# Designing a minibinder against molybdenum cofactor guanylyltransferase

The target is molybdenum cofactor guanylyltransferase from Pseudomonadota, an enzyme that attaches a guanine nucleotide to the molybdenum cofactor.

Target sequence: MQFSNTPGITGLVLAGGAGRRVGGRDKGMLPWHGTPLAEHVCHRLRPQVEELWISCNRNTDFYARLSDRVFKDDLPGFEGPLAGIATAAPKLTTPLLLVCACDTPRVPVDLASRLSAPMQNPALQLCVAFDGEREQYLAAVLRREALPALRDYLARGERSVRGWYATLRRERVDFSDQEGCFDNINRIAPDN

The site centres on the target's helical residues Cys42, His43, Arg44, Arg46, Pro47 and Gln48, continuing through Val49, Glu50 and Glu51. Flanking patches include Arg65, Leu66 and Asp68 on one hand, and Val109, Asp110 and Ser113 on the other.

The binder is a helical protein of 64 residues, starting from this sequence: MEEVLDGFFDLFKAMRRRMKNKERAKQLRAAFRAENAKIANDEEGLRKLLAKFREEFEKALREE

In silico complex, binder last:
């Protein structure tokens, strides 16, 4: 078997949200077609990455069964997806980090390959998915060397993913050929 | 597609839990990722790849 020399990618699923639109429930555990949302995402990302990590602040035993490593936020007073990224960043051993929301169960099975292709240009720090109408900030590939600056951004009181991405040398990657692939689920599913 | 993705997830989980040679397991996962990147959104291609890497996994266990 011949091994590829492509740069390694760690996937990080962001499952640390408060669940405000789902009554405070852990969104990643909400069932969708009989399976928790985060499980759908993890199954689609698993073959695309060398390591699969999950950032979460509750239900850690559940998320540990889906991943190689689980992180709880280690930034007191900070919330949101950037806190999860900042917590995982010092542990990264691959040149690239793929971040993905936990509530996009149709996430492309070619997400990592398409987002990482422009990163052959060493000047780029970020590639973000574009669905044909808007950028999907939680479907993106980041260069490891861009991550240390994130703690300074957060220390200044900034919290916006869009705002942080604006400080990076970046491109968008068009996924409009895969309609609905970034649709997120933000409603409580019926019990079964 | 869901069945084949479940199969890949189970395979990688088994590789992590059962293979003692962690470097070889990492190499198999990297090889799979490289081949998977060539066949995106093709369920039949993914199914063939799953069968191939199940065989590679079983071969690796026999050689331990």
């Amino acid at each position: 078997m011949q091994f590829s020399n492509t740069p390694g990618i760690t996937g990080l699923v962001l499952a640390g949200g408060a669940g405000r639109r789902v009554g405070g429930r852990d969104k990643g555990m909400l069932p969708w077609h009989g399976t928790p949302l985060a499980e759908h995402v993890c199954h689609r990302l698993r073959p695309q990455v060398e390591e699969l990590w999950i950032s979460c602040n509750r239900n850690t035993d559940f998320y540990a069964r889906l991943s190689d490593r689980v992180f709880k936020d280690d930034l007191p007073g900070f919330e949101g997806p950037l806190a999860g990224i900042a917590t995982a960043a010092p542990k990264l051993t691959t040149p690239l980090l793929l971040v993905c929301a936990c509530d996009t169960p149709r996430v492309p099975v070619d997400l990592a390959s398409r987002l990482s292709a422009p990163m052959q240009n060493p000047a780029l720090q970020l590639c973000v998915a574009f669905d044909g109408e808007r950028e999907q900030y939680l479907a993106a590939v980041l260069r490891r060397e861009a991550l240390p600056a994130l703690r300074d951004y957060l220390a200044r009181g900034e919290r916006s993913v869009r705002g942080w991405y604006a400080t990076l040398r970046r491109e968008r990657v068009d996924f409009s050929d895969q309609e609905g692939c970034f649709d997120n689920i933000n409603r409580i599913a019926p019990d079964n | 597609m869901e069945e084949v993705l479940d199969g890949f997830f189970d395979l990688f989980k088994a590789m992590r839990r059962r293979m003692k040679n962690k470097e070889r397991a990492k190499q198999l996962r990297a090889a799979f990722r490289a081949e998977n990147a060539k066949i995106a959104n093709d369920e039949e291609g993914l199914r063939k790849l799953l069968a191939k890497f199940r065989e590679e996994f079983e071969k690796a266990l026999r050689e331990e």

All structures and effects on binding described here are computed rather than measured. Each mutant is made from, and compared with, the best design so far, called the incumbent.

## 1. How does R33V compare with the start?

Valine replaces Arg33 in the binder's second helix. The starting design cannot be placed reliably on the target, so the arginine has no contacts to describe.

The mutant ranks far higher and becomes the incumbent. Val33 rests against the target's Gln48, Val49 and Glu50. A compact, nonpolar side chain probably lets the helix settle where a long, charged one is hard to fit.

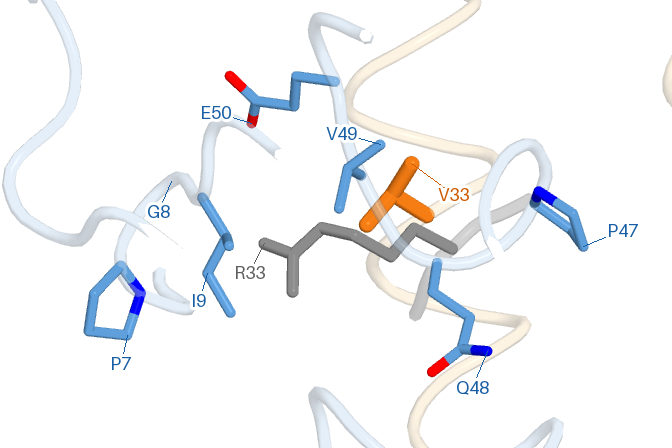
R33V near target Gln48, Val49 and Glu50, with the old side chain gray, the new one orange and target residues blue. Dashes in these pictures mark polar contacts in a single prediction; the text goes by what most predictions agree on, which may be fewer bonds.

## 2. What does F9I do?

Phe9, in the binder's first helix, lies against target His43, Arg46 and Leu66. Isoleucine is also hydrophobic, but branched and without a ring.

Computed binding goes down sharply, and Phe9 stays. The mutant has no dependable placement, which suggests that this patch needs the ring's reach and flat shape as well as its nonpolar character.

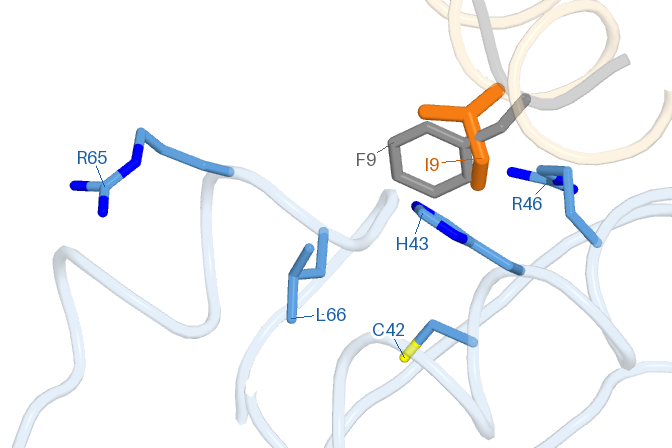
F9I with target His43, Arg46 and Leu66.

## 3. What follows from A34K?

Ala34, in the binder's second helix, contacts target Ser4. Lysine adds length and a positive charge.

The edit is predicted to be harmless but brings no clear gain, so it is not kept. Lys34 only grazes target Ser4 and Thr6. Elsewhere, binder Ala40 meets target Asp110, and binder Arg29 nears the like-charged target Arg46. The lysine probably points mostly into solvent.

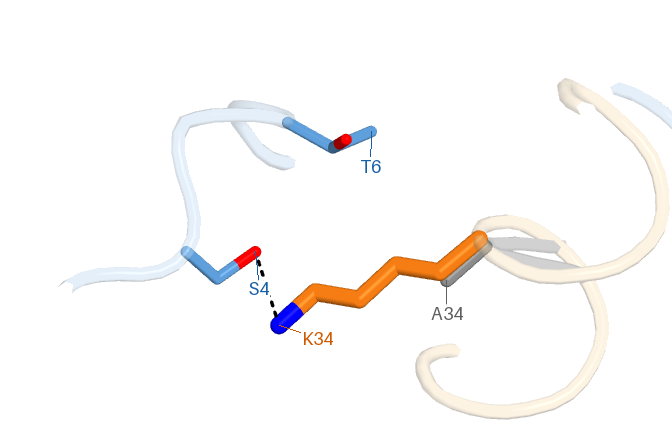
A34K beside target Ser4 and Thr6.

## 4. How does R16L fare?

Arg16, in the binder's first helix, lies against target Asp68 and forms a salt bridge with it. Leucine substitutes a nonpolar branch.

This edit is predicted to destabilize the complex greatly and is dropped. No reliable bound arrangement emerges. The lost salt bridge is one possible cause and a greasy group beside an aspartate is another; this mutant alone cannot separate them.

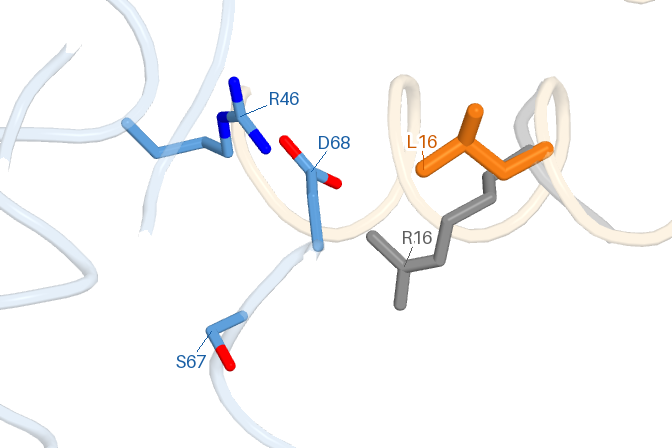
R16L laid onto the earlier design's pose, with target Arg46, Ser67 and Asp68.

## 5. What is the effect of D6K?

Asp6, in the binder's first helix, hydrogen-bonds to target His43. Lysine reverses its charge.

The mutant is a better predicted binder, so the incumbent now carries R33V+D6K. Lys6 leans on His43 without the hydrogen bond, while binder Arg29 comes close to target Arg46. Lysine's long hydrocarbon stem may cover the histidine ring better than aspartate does.

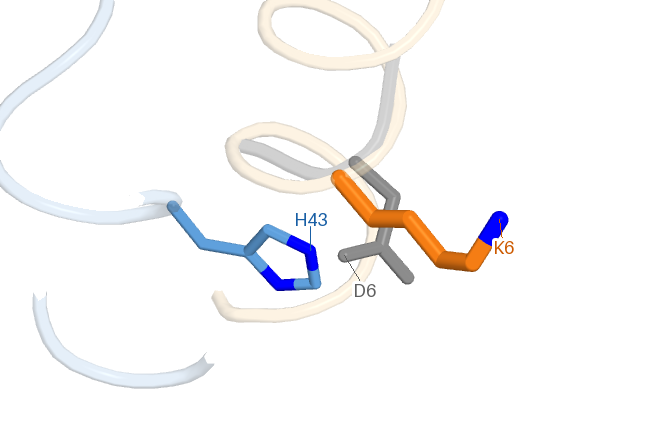
D6K next to target His43.

## 6. Where does L5D rank?

Leu5, in the binder's first helix, nestles among target Arg44, Pro47 and Val109. Aspartate is shorter and negatively charged.

The mutant ranks far lower, and Leu5 is retained. Asp5 touches target His43 and none of leucine's three partners. The likely cost is lost hydrophobic packing, which the nearby arginine's opposite charge does not repay.

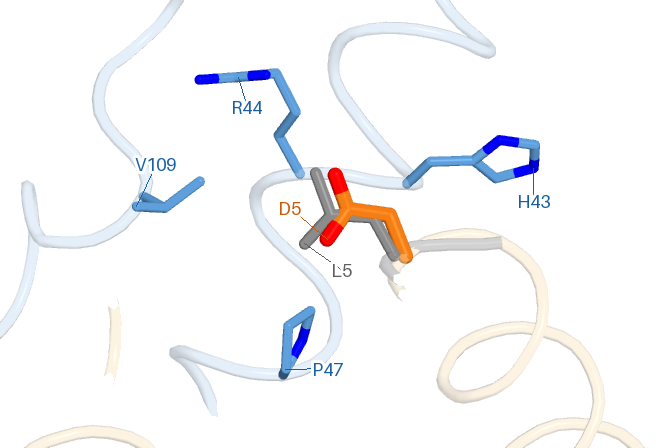
L5D among target His43, Arg44, Pro47 and Val109.

## 7. What happens with F9H?

In the incumbent, binder Phe9 contacts target Cys42, His43, Arg46 and Leu66. Histidine offers a smaller, more polar ring.

The edit is predicted to be harmful and is not kept. His9 reaches only His43 and Leu66, and binder Arg16 and Arg29 no longer sit near target Arg46. A ring seems to preserve part of the fit, but this one covers less of the patch.

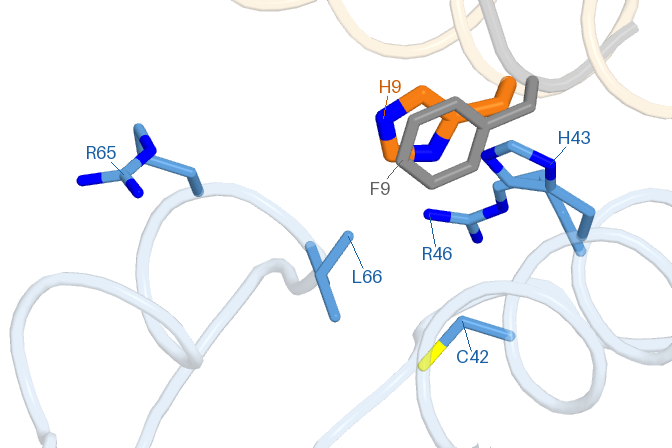
F9H with target Cys42, His43, Arg46 and Leu66.

## 8. How does the complex respond to F12K?

Phe12, in the binder's first helix, rests on target Arg46. Lysine exchanges the ring for a flexible, positive chain.

Computed binding falls steeply, leaving the incumbent unchanged. Lys12 still contacts Arg46 and hydrogen-bonds to the target backbone at Arg46 and Val49, but it brings two positive charges together. Binder Arg29 also loses its salt bridge to target Glu51. Repulsion and the missing ring probably outweigh the new bonds.

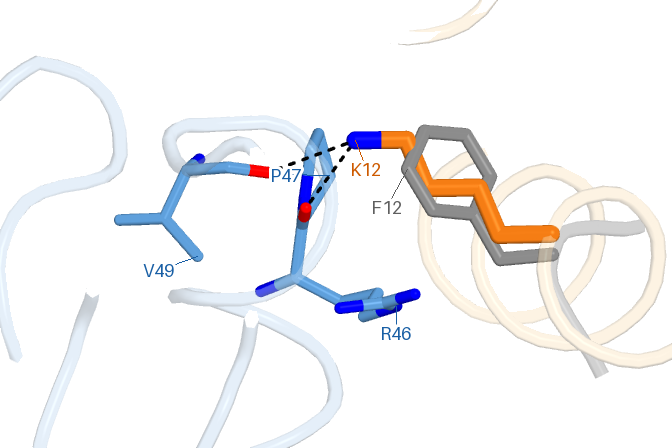
F12K with target Arg46, Pro47 and Val49.

## 9. What does F12L do?

The same binder phenylalanine, lying against target Arg46, now becomes an uncharged leucine.

This mutant is a poorer predicted binder, so Phe12 stays. Leu12 still touches Arg46, while binder Arg16 moves away from that arginine and shifts its hydrogen bond from the backbone of target Ser67 to that of Asp68. Both edits at position 12 suggest that Arg46 favors an aromatic face, with leucine the milder loss because it adds no repulsion.

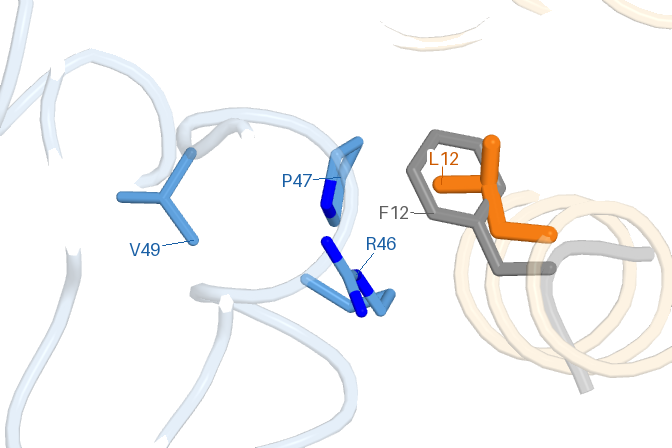
F12L beside target Arg46, Pro47 and Val49.

## 10. How does L5T fare?

Binder Leu5, in contact with target Arg44, Pro47 and Val109, becomes threonine, which is small, polar and neutral.

The complex is predicted to be strongly destabilized, and the edit is discarded. The binder has no trustworthy placement. Since aspartate and threonine both fare badly, the shared problem is probably the loss of leucine's nonpolar bulk; both are also weaker helix formers.

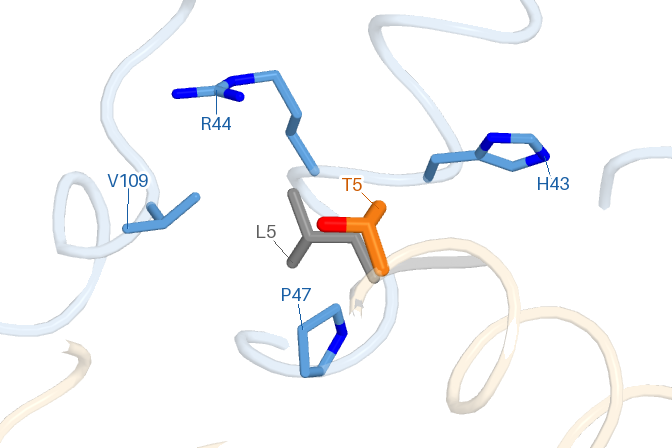
L5T laid onto the earlier design's pose, with target Arg44, Pro47 and Val109.

## 11. What follows from G45A?

Gly45, in the binder's third helix, has no consistent contact with the target. Alanine adds a methyl group and generally favors helices.

The ranking is essentially unchanged, and Gly45 remains. Ala45 likewise finds no steady partner, although binder Arg16 is no longer close to target Arg46. The position appears to lie outside the interface.

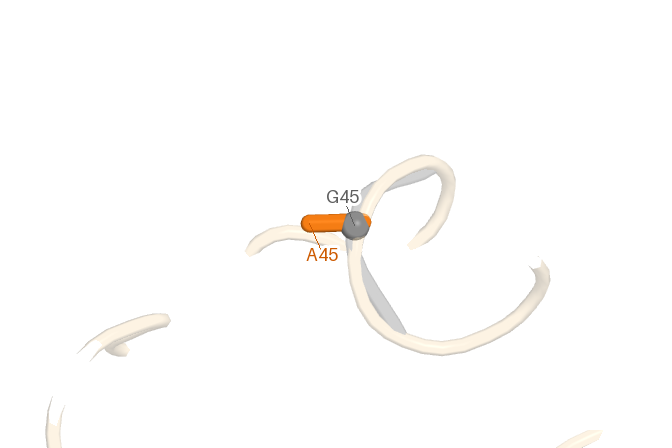
G45A, with no target residue close enough to be drawn.

## 12. What is the effect of A40F?

Ala40, in a binder loop, lightly brushes target Val109 and Asp110. Phenylalanine puts a large ring there.

Computed binding goes down, so Ala40 is kept. Phe40 only skims target Asp110 and Ser113. These faint contacts do not explain the loss, though the loop may accommodate bulk poorly.

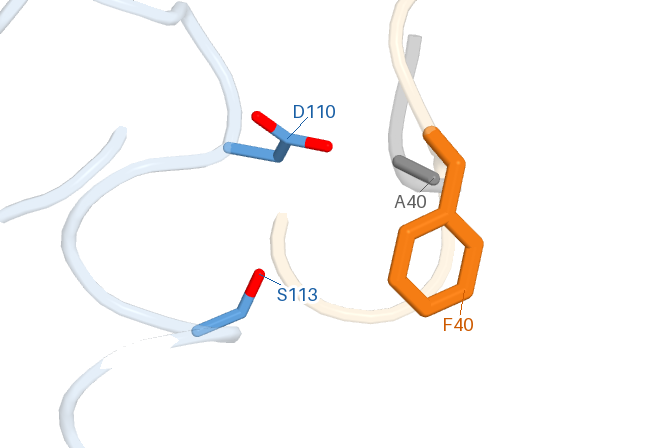
A40F near target Asp110 and Ser113.

## 13. Where does R16A rank?

Binder Arg16 forms a salt bridge with target Asp68, hydrogen-bonds to the backbone of Ser67 and lies near the positive Arg46. Alanine cuts it back to a methyl group.

The mutant ranks about level with the incumbent and is not adopted. Ala16 makes no lasting target contact, and binder Arg29 loses its salt bridge to target Glu51. The Asp68 bridge therefore looks dispensable, perhaps because repulsion from Arg46 disappears with it. The large loss with R16L more likely reflects leucine itself.

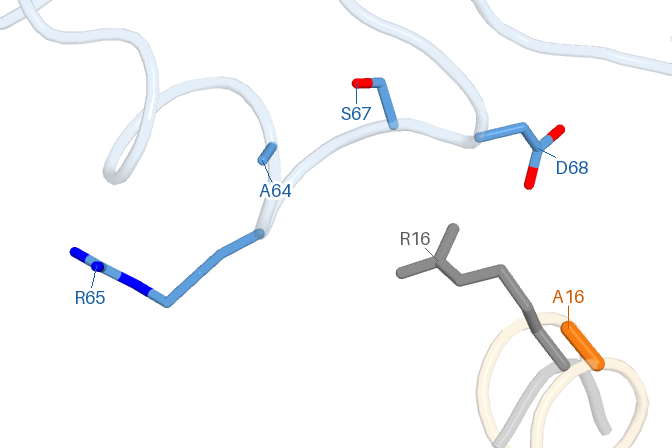
R16A with target Arg65, Ser67 and Asp68.

## 14. What happens with F32I?

Phe32, in the binder's second helix, presses on target Pro47. Isoleucine is a smaller hydrophobic residue.

The edit is predicted to stabilize the complex greatly and joins the incumbent. Ile32 itself hardly reaches Pro47, but binder Phe12 now contacts that proline, binder Ala40 meets target Val109, and binder Arg16 bonds to the backbone of target Asp68. Binder Arg16 and Arg29 both move clear of target Arg46, while binder Asn36 loses a hydrogen bond to the Pro47 backbone. Removing bulk may let the whole binder seat better.

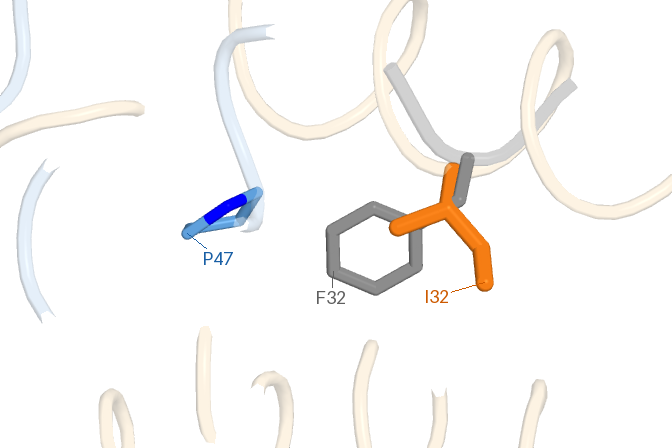
F32I next to target Pro47.

## 15. What does A30H do?

Ala30, in the binder's second helix, is just within reach of target Glu50. Histidine supplies a polar ring.

Computed binding holds steady, and the incumbent keeps Ala30. His30 lies against Glu50 and hydrogen-bonds to it, while binder Asn36 trades packing against target Pro47 for a bond to its backbone. An exposed hydrogen bond may gain little over those it replaces with water.

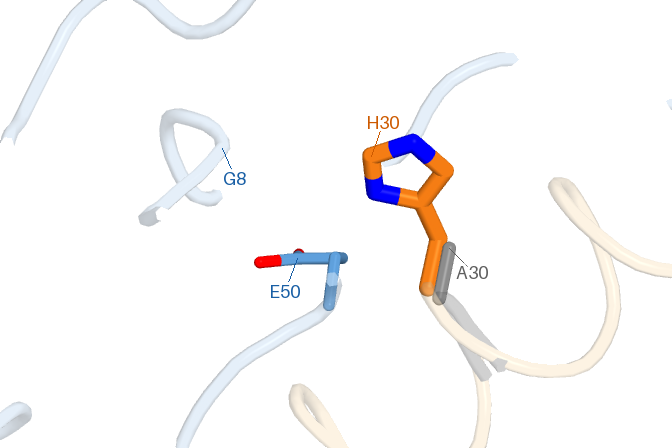
A30H with target Gly8 and Glu50.

## 16. How does F9W fare?

Binder Phe9 now sits against target His43, Arg46 and Leu66. Tryptophan enlarges the ring system.

The mutant ranks lower and is set aside. Trp9 keeps all three partners and adds target Cys42. However, binder Lys13 loses its hydrogen bond to the backbone of target Arg65, and binder Ala40 loses its packing against target Val109 and Asp110. The larger ring may tilt the binder at the expense of contacts elsewhere.

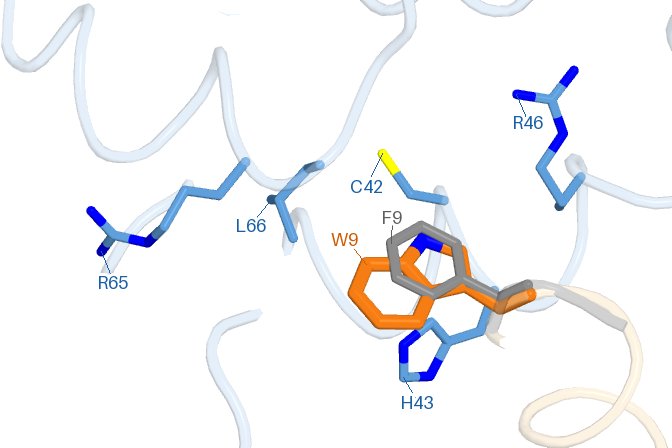
F9W among target Cys42, His43, Arg46, Arg65 and Leu66.

## What this target wants from a binder

The best design is R33V+D6K+F32I, which ranks far above the start and has a confidently predicted interface.

Its sequence: MEEVLKGFFDLFKAMRRRMKNKERAKQLRAAIVAENAKIANDEEGLRKLLAKFREEFEKALREE

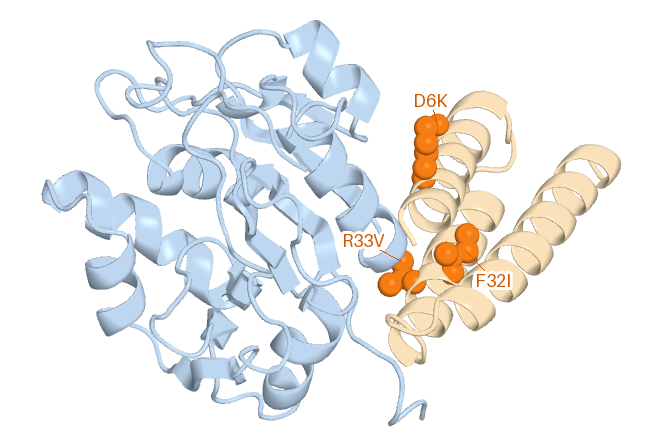
The final complex, with the target pale blue, the binder pale orange and the side chains changed by R33V+D6K+F32I as orange spheres.

The predictions favor a hydrophobic face on the binder's first helix: Leu5 against target Arg44 and Val109, Phe9 against His43, Arg46 and Leu66, and Phe12 against Arg46 and Pro47. Binder Phe8 also contacts that proline but is untested. At position 6, lysine is preferred to aspartate. On the second helix, the predictions favor modest nonpolar side chains, with isoleucine at 32 and valine at 33, the latter against target Gln48 to Glu50.

Polar contacts surround this core, joining binder Lys13 to target Arg65, Arg16 to Asp68, Arg29 to Glu50 and Glu51, and Asn41 to Asp110. Such bonds need not be decisive, since alanine at 16 and histidine at 30 each leave computed binding about the same.

The predictions argue against small polar or acidic residues at binder position 5, a smaller or larger substitute for Phe9, and losing the ring at 12, especially for a positive charge beside target Arg46. They also disfavor leucine at 16, arginine at 33 and phenylalanine at 32 or 40.